Client: The target is a bacterial tautomerase cis-CaaD-like domain-containing protein, possibly just one domain of it: MPLYQFTITKGSRSSQRKNEIAKAITKAHCDVTGAPARYVNVFFTEVAEDDIYIAGEPVSGTRMVGIVRRRTEEQNRKLLMALGEGWASATGEPLKDVVMAIVEIPGYQALEDGVLLGEAEDDDKLVGAH

The starting design is a 65-residue minibinder: SKSYSEMNKAEKIAYLRGLIQAISDKLAAARSRPDRDSKPGRKEQGMLIRKLLFLEAKLADVQAQ

How does it sit on the target?

Consultant: Mostly along its second helix. Binder Arg50 forms salt bridges with the target's Glu112 and Asp113, though it also lies near the target's like-charged Arg69. Binder Lys51, Phe54 and Leu55 meet the target helix around Leu126, while binder Ala57, Lys58 and Asp61 follow the target from Gly34 to Arg38. Binder Tyr4 and Tyr15 reach target Val127. These structures and every effect on binding discussed here come from computation, with no experiment behind them.

Client: Is this binder improved by D61G?

Consultant: It appears not; predicted binding is far worse. Binder Asp61, in the second helix, hydrogen-bonds to the backbone of target Ala37, and with glycine no reliable pose emerges. Glycine has no side chain to make that bond and may also loosen the helix.

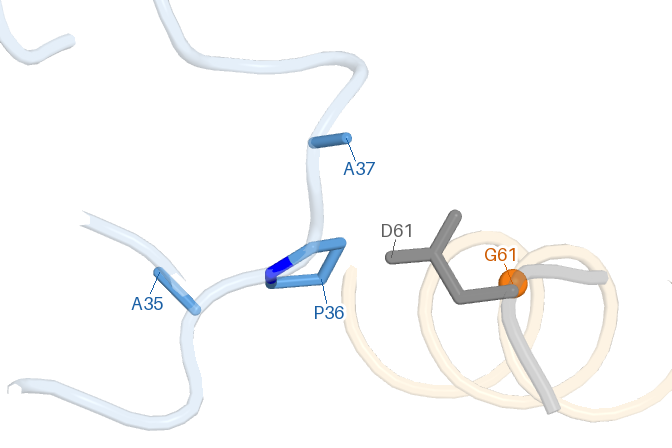
D61G near target Ala35, Pro36 and Ala37, with the old side chain gray, the new residue orange and the target's residues blue. Each close-up shows one of several predicted models, with close polar atoms joined by dashes; some don't hold up in repeat predictions, and the text doesn't count them.

Client: Does A57M make the association less stable?

Consultant: Yes, it is predicted to be much less stable. Binder Ala57 nestles against target Pro36 and Arg38, whereas the methionine variant cannot be placed with confidence. There is probably too little room for a long side chain.

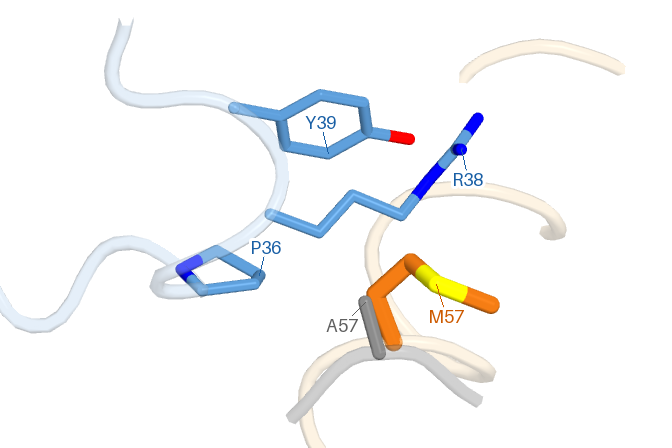
A57M beside target Pro36, Arg38 and Tyr39.

Client: For binding, is the F54D variant an upgrade or a downgrade?

Consultant: A large predicted downgrade. The ring of binder Phe54 lies among target Pro36, Asp123, Leu126 and Val127; with aspartate, the pose becomes uncertain. The mutation likely strips away nonpolar contact while putting a negative charge beside target Asp123.

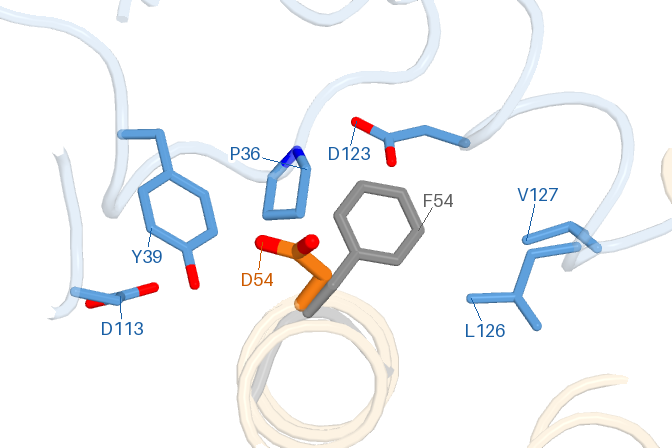
F54D laid onto the earlier pose, among target Pro36, Tyr39, Asp123, Leu126 and Val127.

Client: True or false: K51V would cost the binder some of its binding.

Consultant: True, and the computed loss is large. Binder Lys51 rests against target Leu126, and the valine variant finds no convincing placement. Short, branched valine may lack the reach of lysine's carbon chain, and it suits a helix less well.

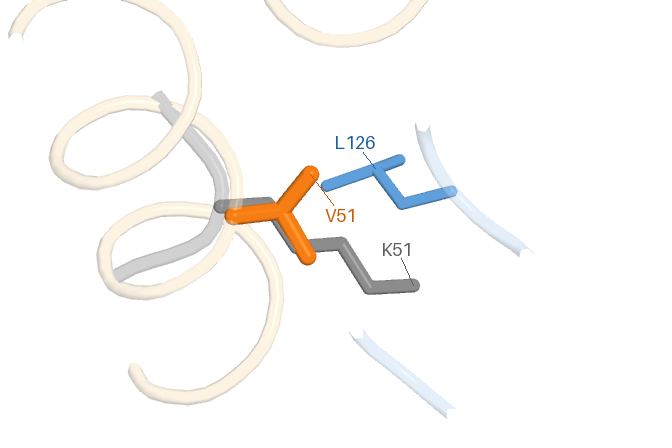
K51V laid onto the earlier pose, beside target Leu126.

Client: If we swap in Y4R, does the binder hold on any differently?

Consultant: Yes, it is predicted to hold on better. Tyr4, in a binder loop, touches target Val127; arginine instead hydrogen-bonds to the backbone of target Lys125 and meets target His130. Binder Tyr15 leaves target Val127 to bond with the neighbouring Leu126 backbone, binder Met47 gains target Val115, and binder Arg50 loses its bridge to target Glu112. The benefit may come from this wider rearrangement. The Y4R variant becomes the working design.

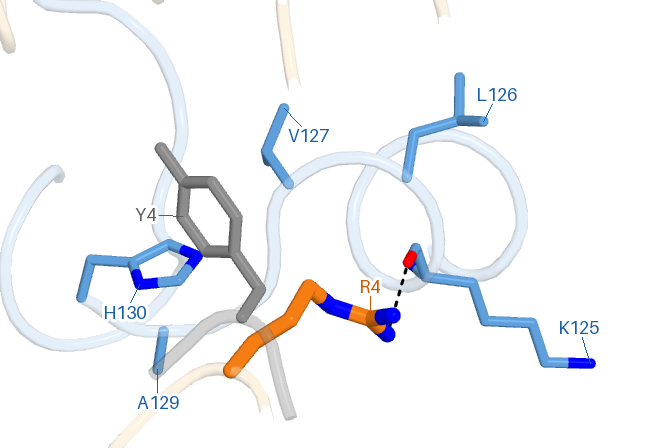
Y4R with target Lys125, Leu126, Val127, Ala129 and His130.

Client: Predict the outcome of K26H on complex formation.

Consultant: Complex formation is predicted to be disfavoured. Binder Lys26, in the first helix, has no lasting contact with the target. Histidine lies against target Arg38 and hydrogen-bonds to it, but the binder adopts a different pose, which presumably costs more than the bond supplies.

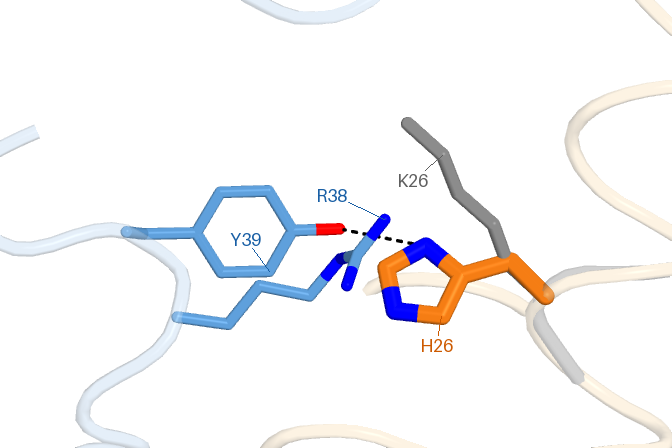
K26H near target Arg38 and Tyr39, with the old binder laid onto the new pose.

Client: Is the working design improved by F54Y?

Consultant: It appears so; modelled binding improves. Tyrosine keeps the target neighbours that binder Phe54 has by now: Pro36, Tyr39, Asp123 and Val127. Binder Leu19 and Leu55 gain contact with target Leu126, and binder Arg50 recovers its bridge to target Glu112 while leaving target Leu117. Binder Arg4 loses its bond to target Lys125. The added hydroxyl shows no bond of its own, so its effect may be indirect. F54Y joins Y4R in the working design.

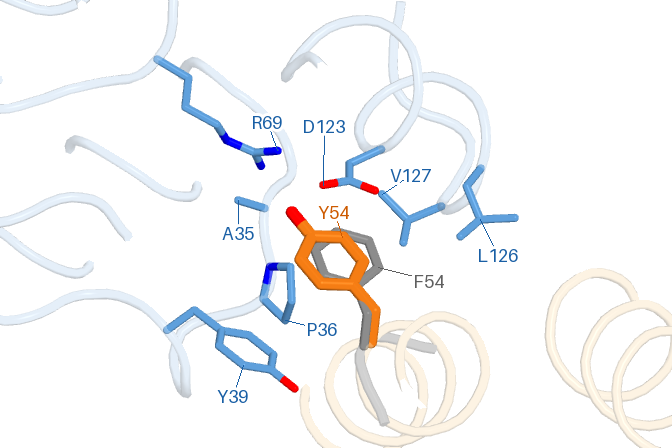
F54Y among target Pro36, Tyr39, Arg69, Asp123 and Val127.

Client: With that tyrosine in place, does K26H make the association less stable?

Consultant: Yes, far less stable in the prediction. Where binder Lys26 has no steady partner, histidine again touches and bonds to target Arg38, and again the binder sits differently. An added hydrogen bond need not mean a better interface.

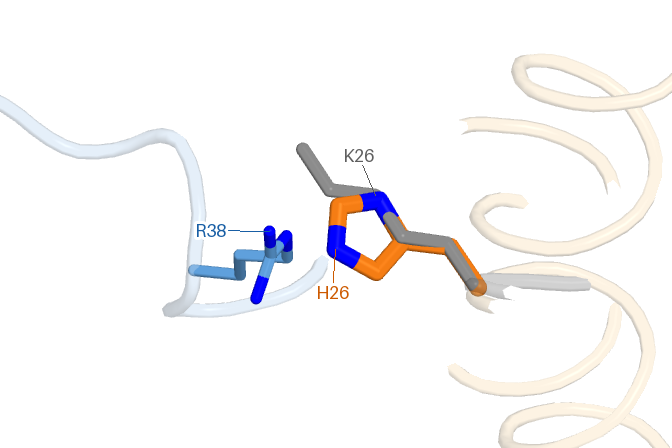
K26H beside target Arg38, with the old binder laid onto the new pose.

Client: Is the L55N variant an upgrade or a downgrade?

Consultant: A predicted downgrade. Binder Leu55 makes nonpolar contact with target Leu126; asparagine bonds to that residue's backbone instead, and the pose shifts. Binder Leu19 slides from target Leu126 to Val127, Gly128 and Ala129. Binder Tyr15 loses its bond to target Leu126, and binder Arg50 loses a salt bridge to target Asp123. The leucine pairing probably helps keep the partners aligned.

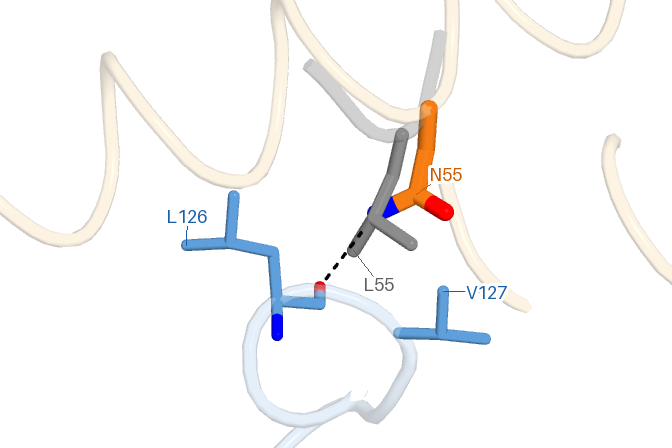
L55N beside target Leu126 and Val127.

Client: True or false: D61S would cost the binder some of its binding.

Consultant: True; a heavy loss is expected. Binder Asp61 still bonds to the backbone of target Ala37, while the serine variant has no dependable pose. Serine can form hydrogen bonds, so this result and glycine's suggest that aspartate's reach or charge matters.

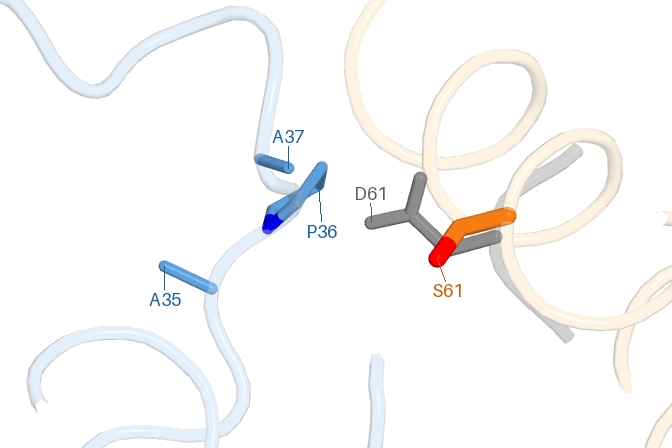
D61S near target Ala35, Pro36 and Ala37.

Client: If we swap in A57L, does the binder hold on any differently?

Consultant: Yes, it is predicted to lose much of its hold. The close fit of binder Ala57 against target Pro36 and Arg38 gives way to an uncertain placement. Leucine, like methionine, is comfortable in a helix, so bulk is the likelier problem.

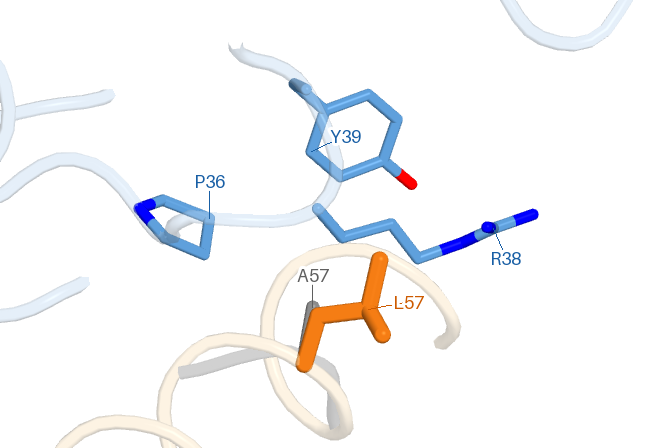
A57L laid onto the earlier pose, beside target Pro36, Arg38 and Tyr39.

Client: Predict the outcome of Y54N on complex formation.

Consultant: It is predicted to be strongly disfavoured. Binder Tyr54 spans target Pro36, Tyr39, Asp123 and Val127, and with asparagine no clear arrangement emerges. A small polar side chain probably cannot connect those two stretches of the target, even without aspartate's charge.

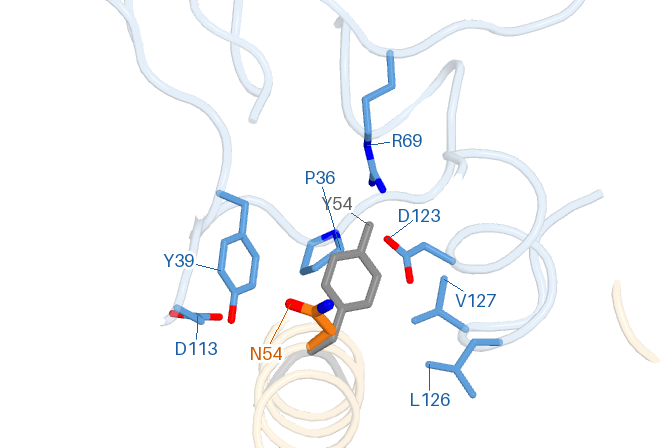
Y54N laid onto the earlier pose, among target Pro36, Tyr39, Asp123 and Val127.

Client: Is the binder improved by L19A?

Consultant: It appears so; computed binding is better. Binder Leu19, in the first helix, leans on target Leu126, which alanine only grazes. Meanwhile binder Arg50 regains target Leu117 and binder Leu55 reaches target Val127. Trimming this side chain may let the second helix settle more snugly. The working design now carries Y4R, F54Y and L19A.

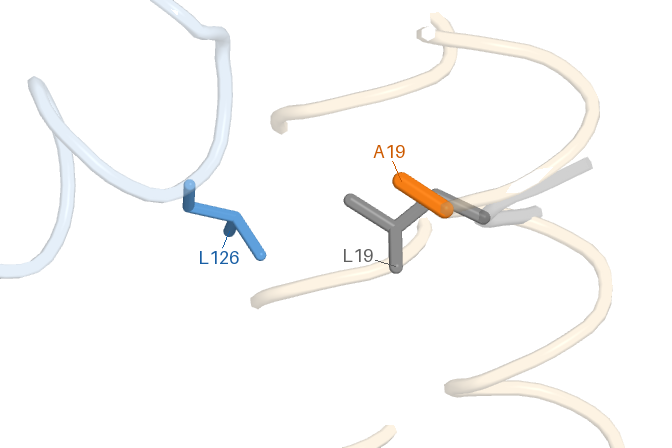
L19A beside target Leu126.

Client: Does A22D make the association less stable?

Consultant: No, predicted stability is about the same. Neither alanine nor aspartate at binder position 22, in the first helix, keeps in contact with the target, which probably explains the tolerance. The working design retains alanine.

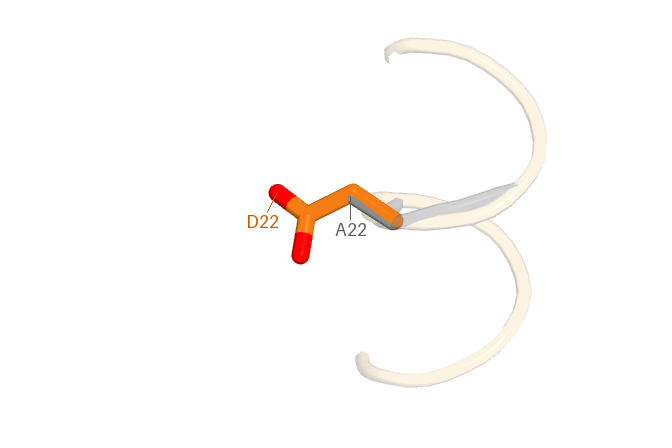
A22D, with no target residue close enough to be drawn.

Client: In the design carrying L19A, is K26H an upgrade or a downgrade?

Consultant: A large downgrade in predicted binding. Histidine once more replaces the unengaged binder Lys26 with a contact and a hydrogen bond to target Arg38, in a changed pose. That arginine also neighbours binder Ala57, so engaging it this way may compete with the existing fit.

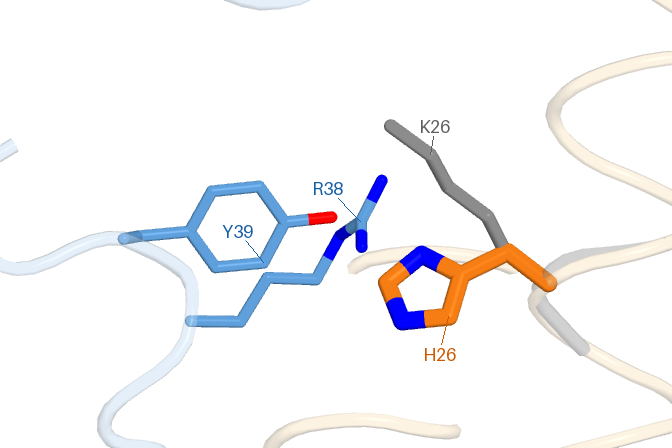
K26H with target Arg38 and Tyr39, the old binder laid onto the new pose.

Client: True or false: Y54R would cost the binder some of its binding.

Consultant: True, the modelled loss is severe. Binder Tyr54 fits among target Pro36, Tyr39, Asp123 and Val127, but the arginine variant cannot be positioned reliably. Arginine is large and could in principle pair with target Asp123, so the site seems to need an aromatic ring more than size alone.

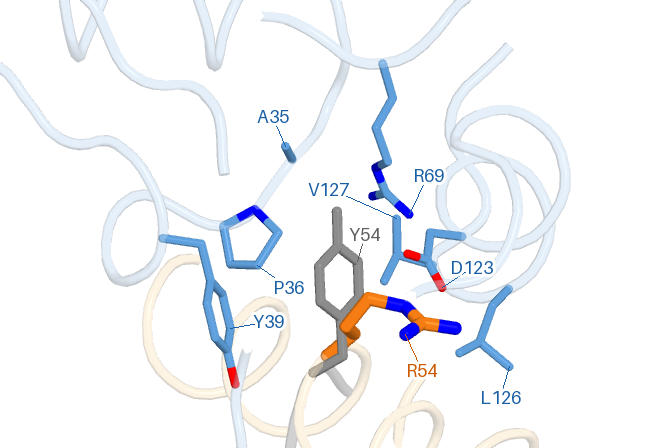
Y54R laid onto the earlier pose, among target Pro36, Tyr39, Arg69, Asp123 and Val127.

Client: If we swap in A57S, does the binder hold on any differently?

Consultant: Yes, its predicted hold is far weaker. Binder Ala57 sits against target Pro36 and Arg38, and even serine leaves the pose in doubt. Bulk alone hardly explains that; a hydroxyl may be costly to bury here, or serine may weaken the helix.

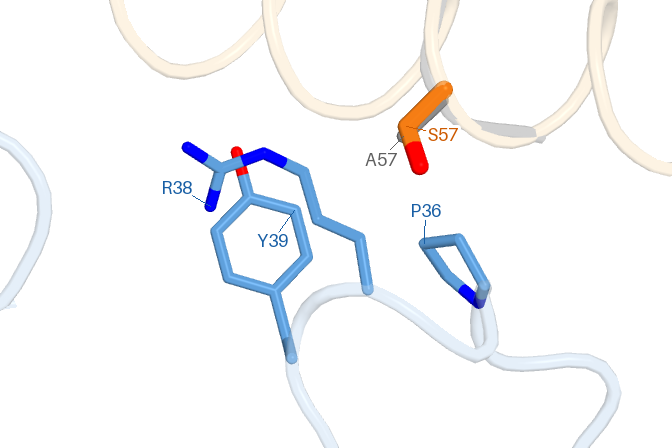
A57S laid onto the earlier pose, beside target Pro36, Arg38 and Tyr39.

Client: Predict the outcome of K58Y on complex formation.

Consultant: It is predicted to be heavily disfavoured. Binder Lys58 hydrogen-bonds to the backbone of target Gly34 and touches target Val127. Tyrosine keeps the latter contact and adds target Pro36, but loses the bond. Binder Arg4 gains a backbone-to-backbone bond with target Gly128, while binder Met47 and Arg50 part from target Val115 and Leu117, respectively. Lysine's amino group likely provides an anchor that the ring cannot replace.

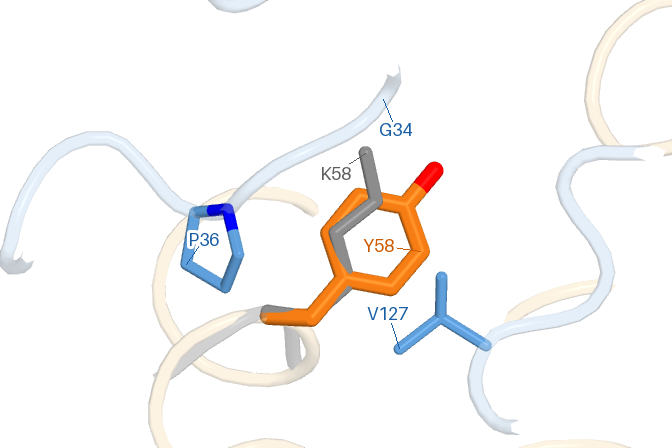
K58Y with target Gly34, Pro36 and Val127.

Client: Which design comes out best overall?

Consultant: The one carrying Y4R, L19A and F54Y. It is predicted to bind far better than the start, with a confidently modelled interface. Its sequence is: SKSRSEMNKAEKIAYLRGAIQAISDKLAAARSRPDRDSKPGRKEQGMLIRKLLYLEAKLADVQAQ

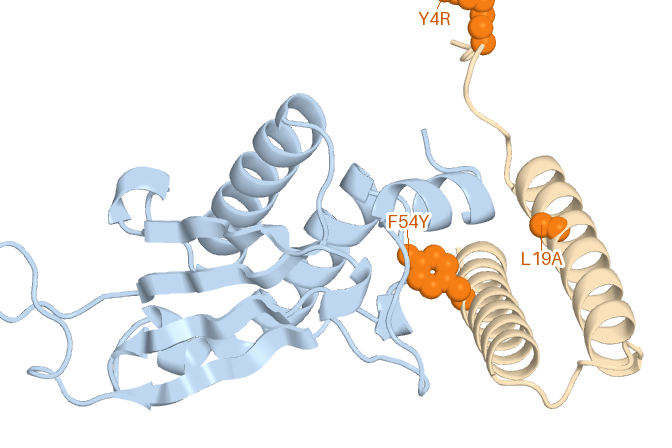
The whole final complex, with the target pale blue, the binder pale orange and the side chains changed by Y4R, L19A and F54Y as orange spheres.

Client: So what does this target want from a binder?

Consultant: The predictions favour a helix that joins the target's Gly34 to Tyr39 stretch with its Asp123 to Val127 stretch. On the binder, that means an aromatic ring at 54, preferably tyrosine, and a small, nonpolar alanine at 57. Binder Lys58 and Asp61 supply hydrogen bonds to the target backbone, and binder Lys51 and Leu55 cover target Leu126. Binder Arg50 bridges to target Glu112 and Asp123, and binder Tyr15 bonds to the backbone of target Lys125 and Leu126, although no mutation tests either directly.

Away from the second helix, the predictions favour arginine over tyrosine at binder position 4 and alanine over leucine at 19. Both may act indirectly, since neither keeps a firm target contact in the final model. They argue against replacing the ring at 54 with a nonaromatic polar or charged group, adding bulk or a hydroxyl at 57, shortening 51 or 61, and putting asparagine at 55 or tyrosine at 58. They also disfavour histidine at 26, whose new hydrogen bond comes with a different pose and poorer predicted binding each time.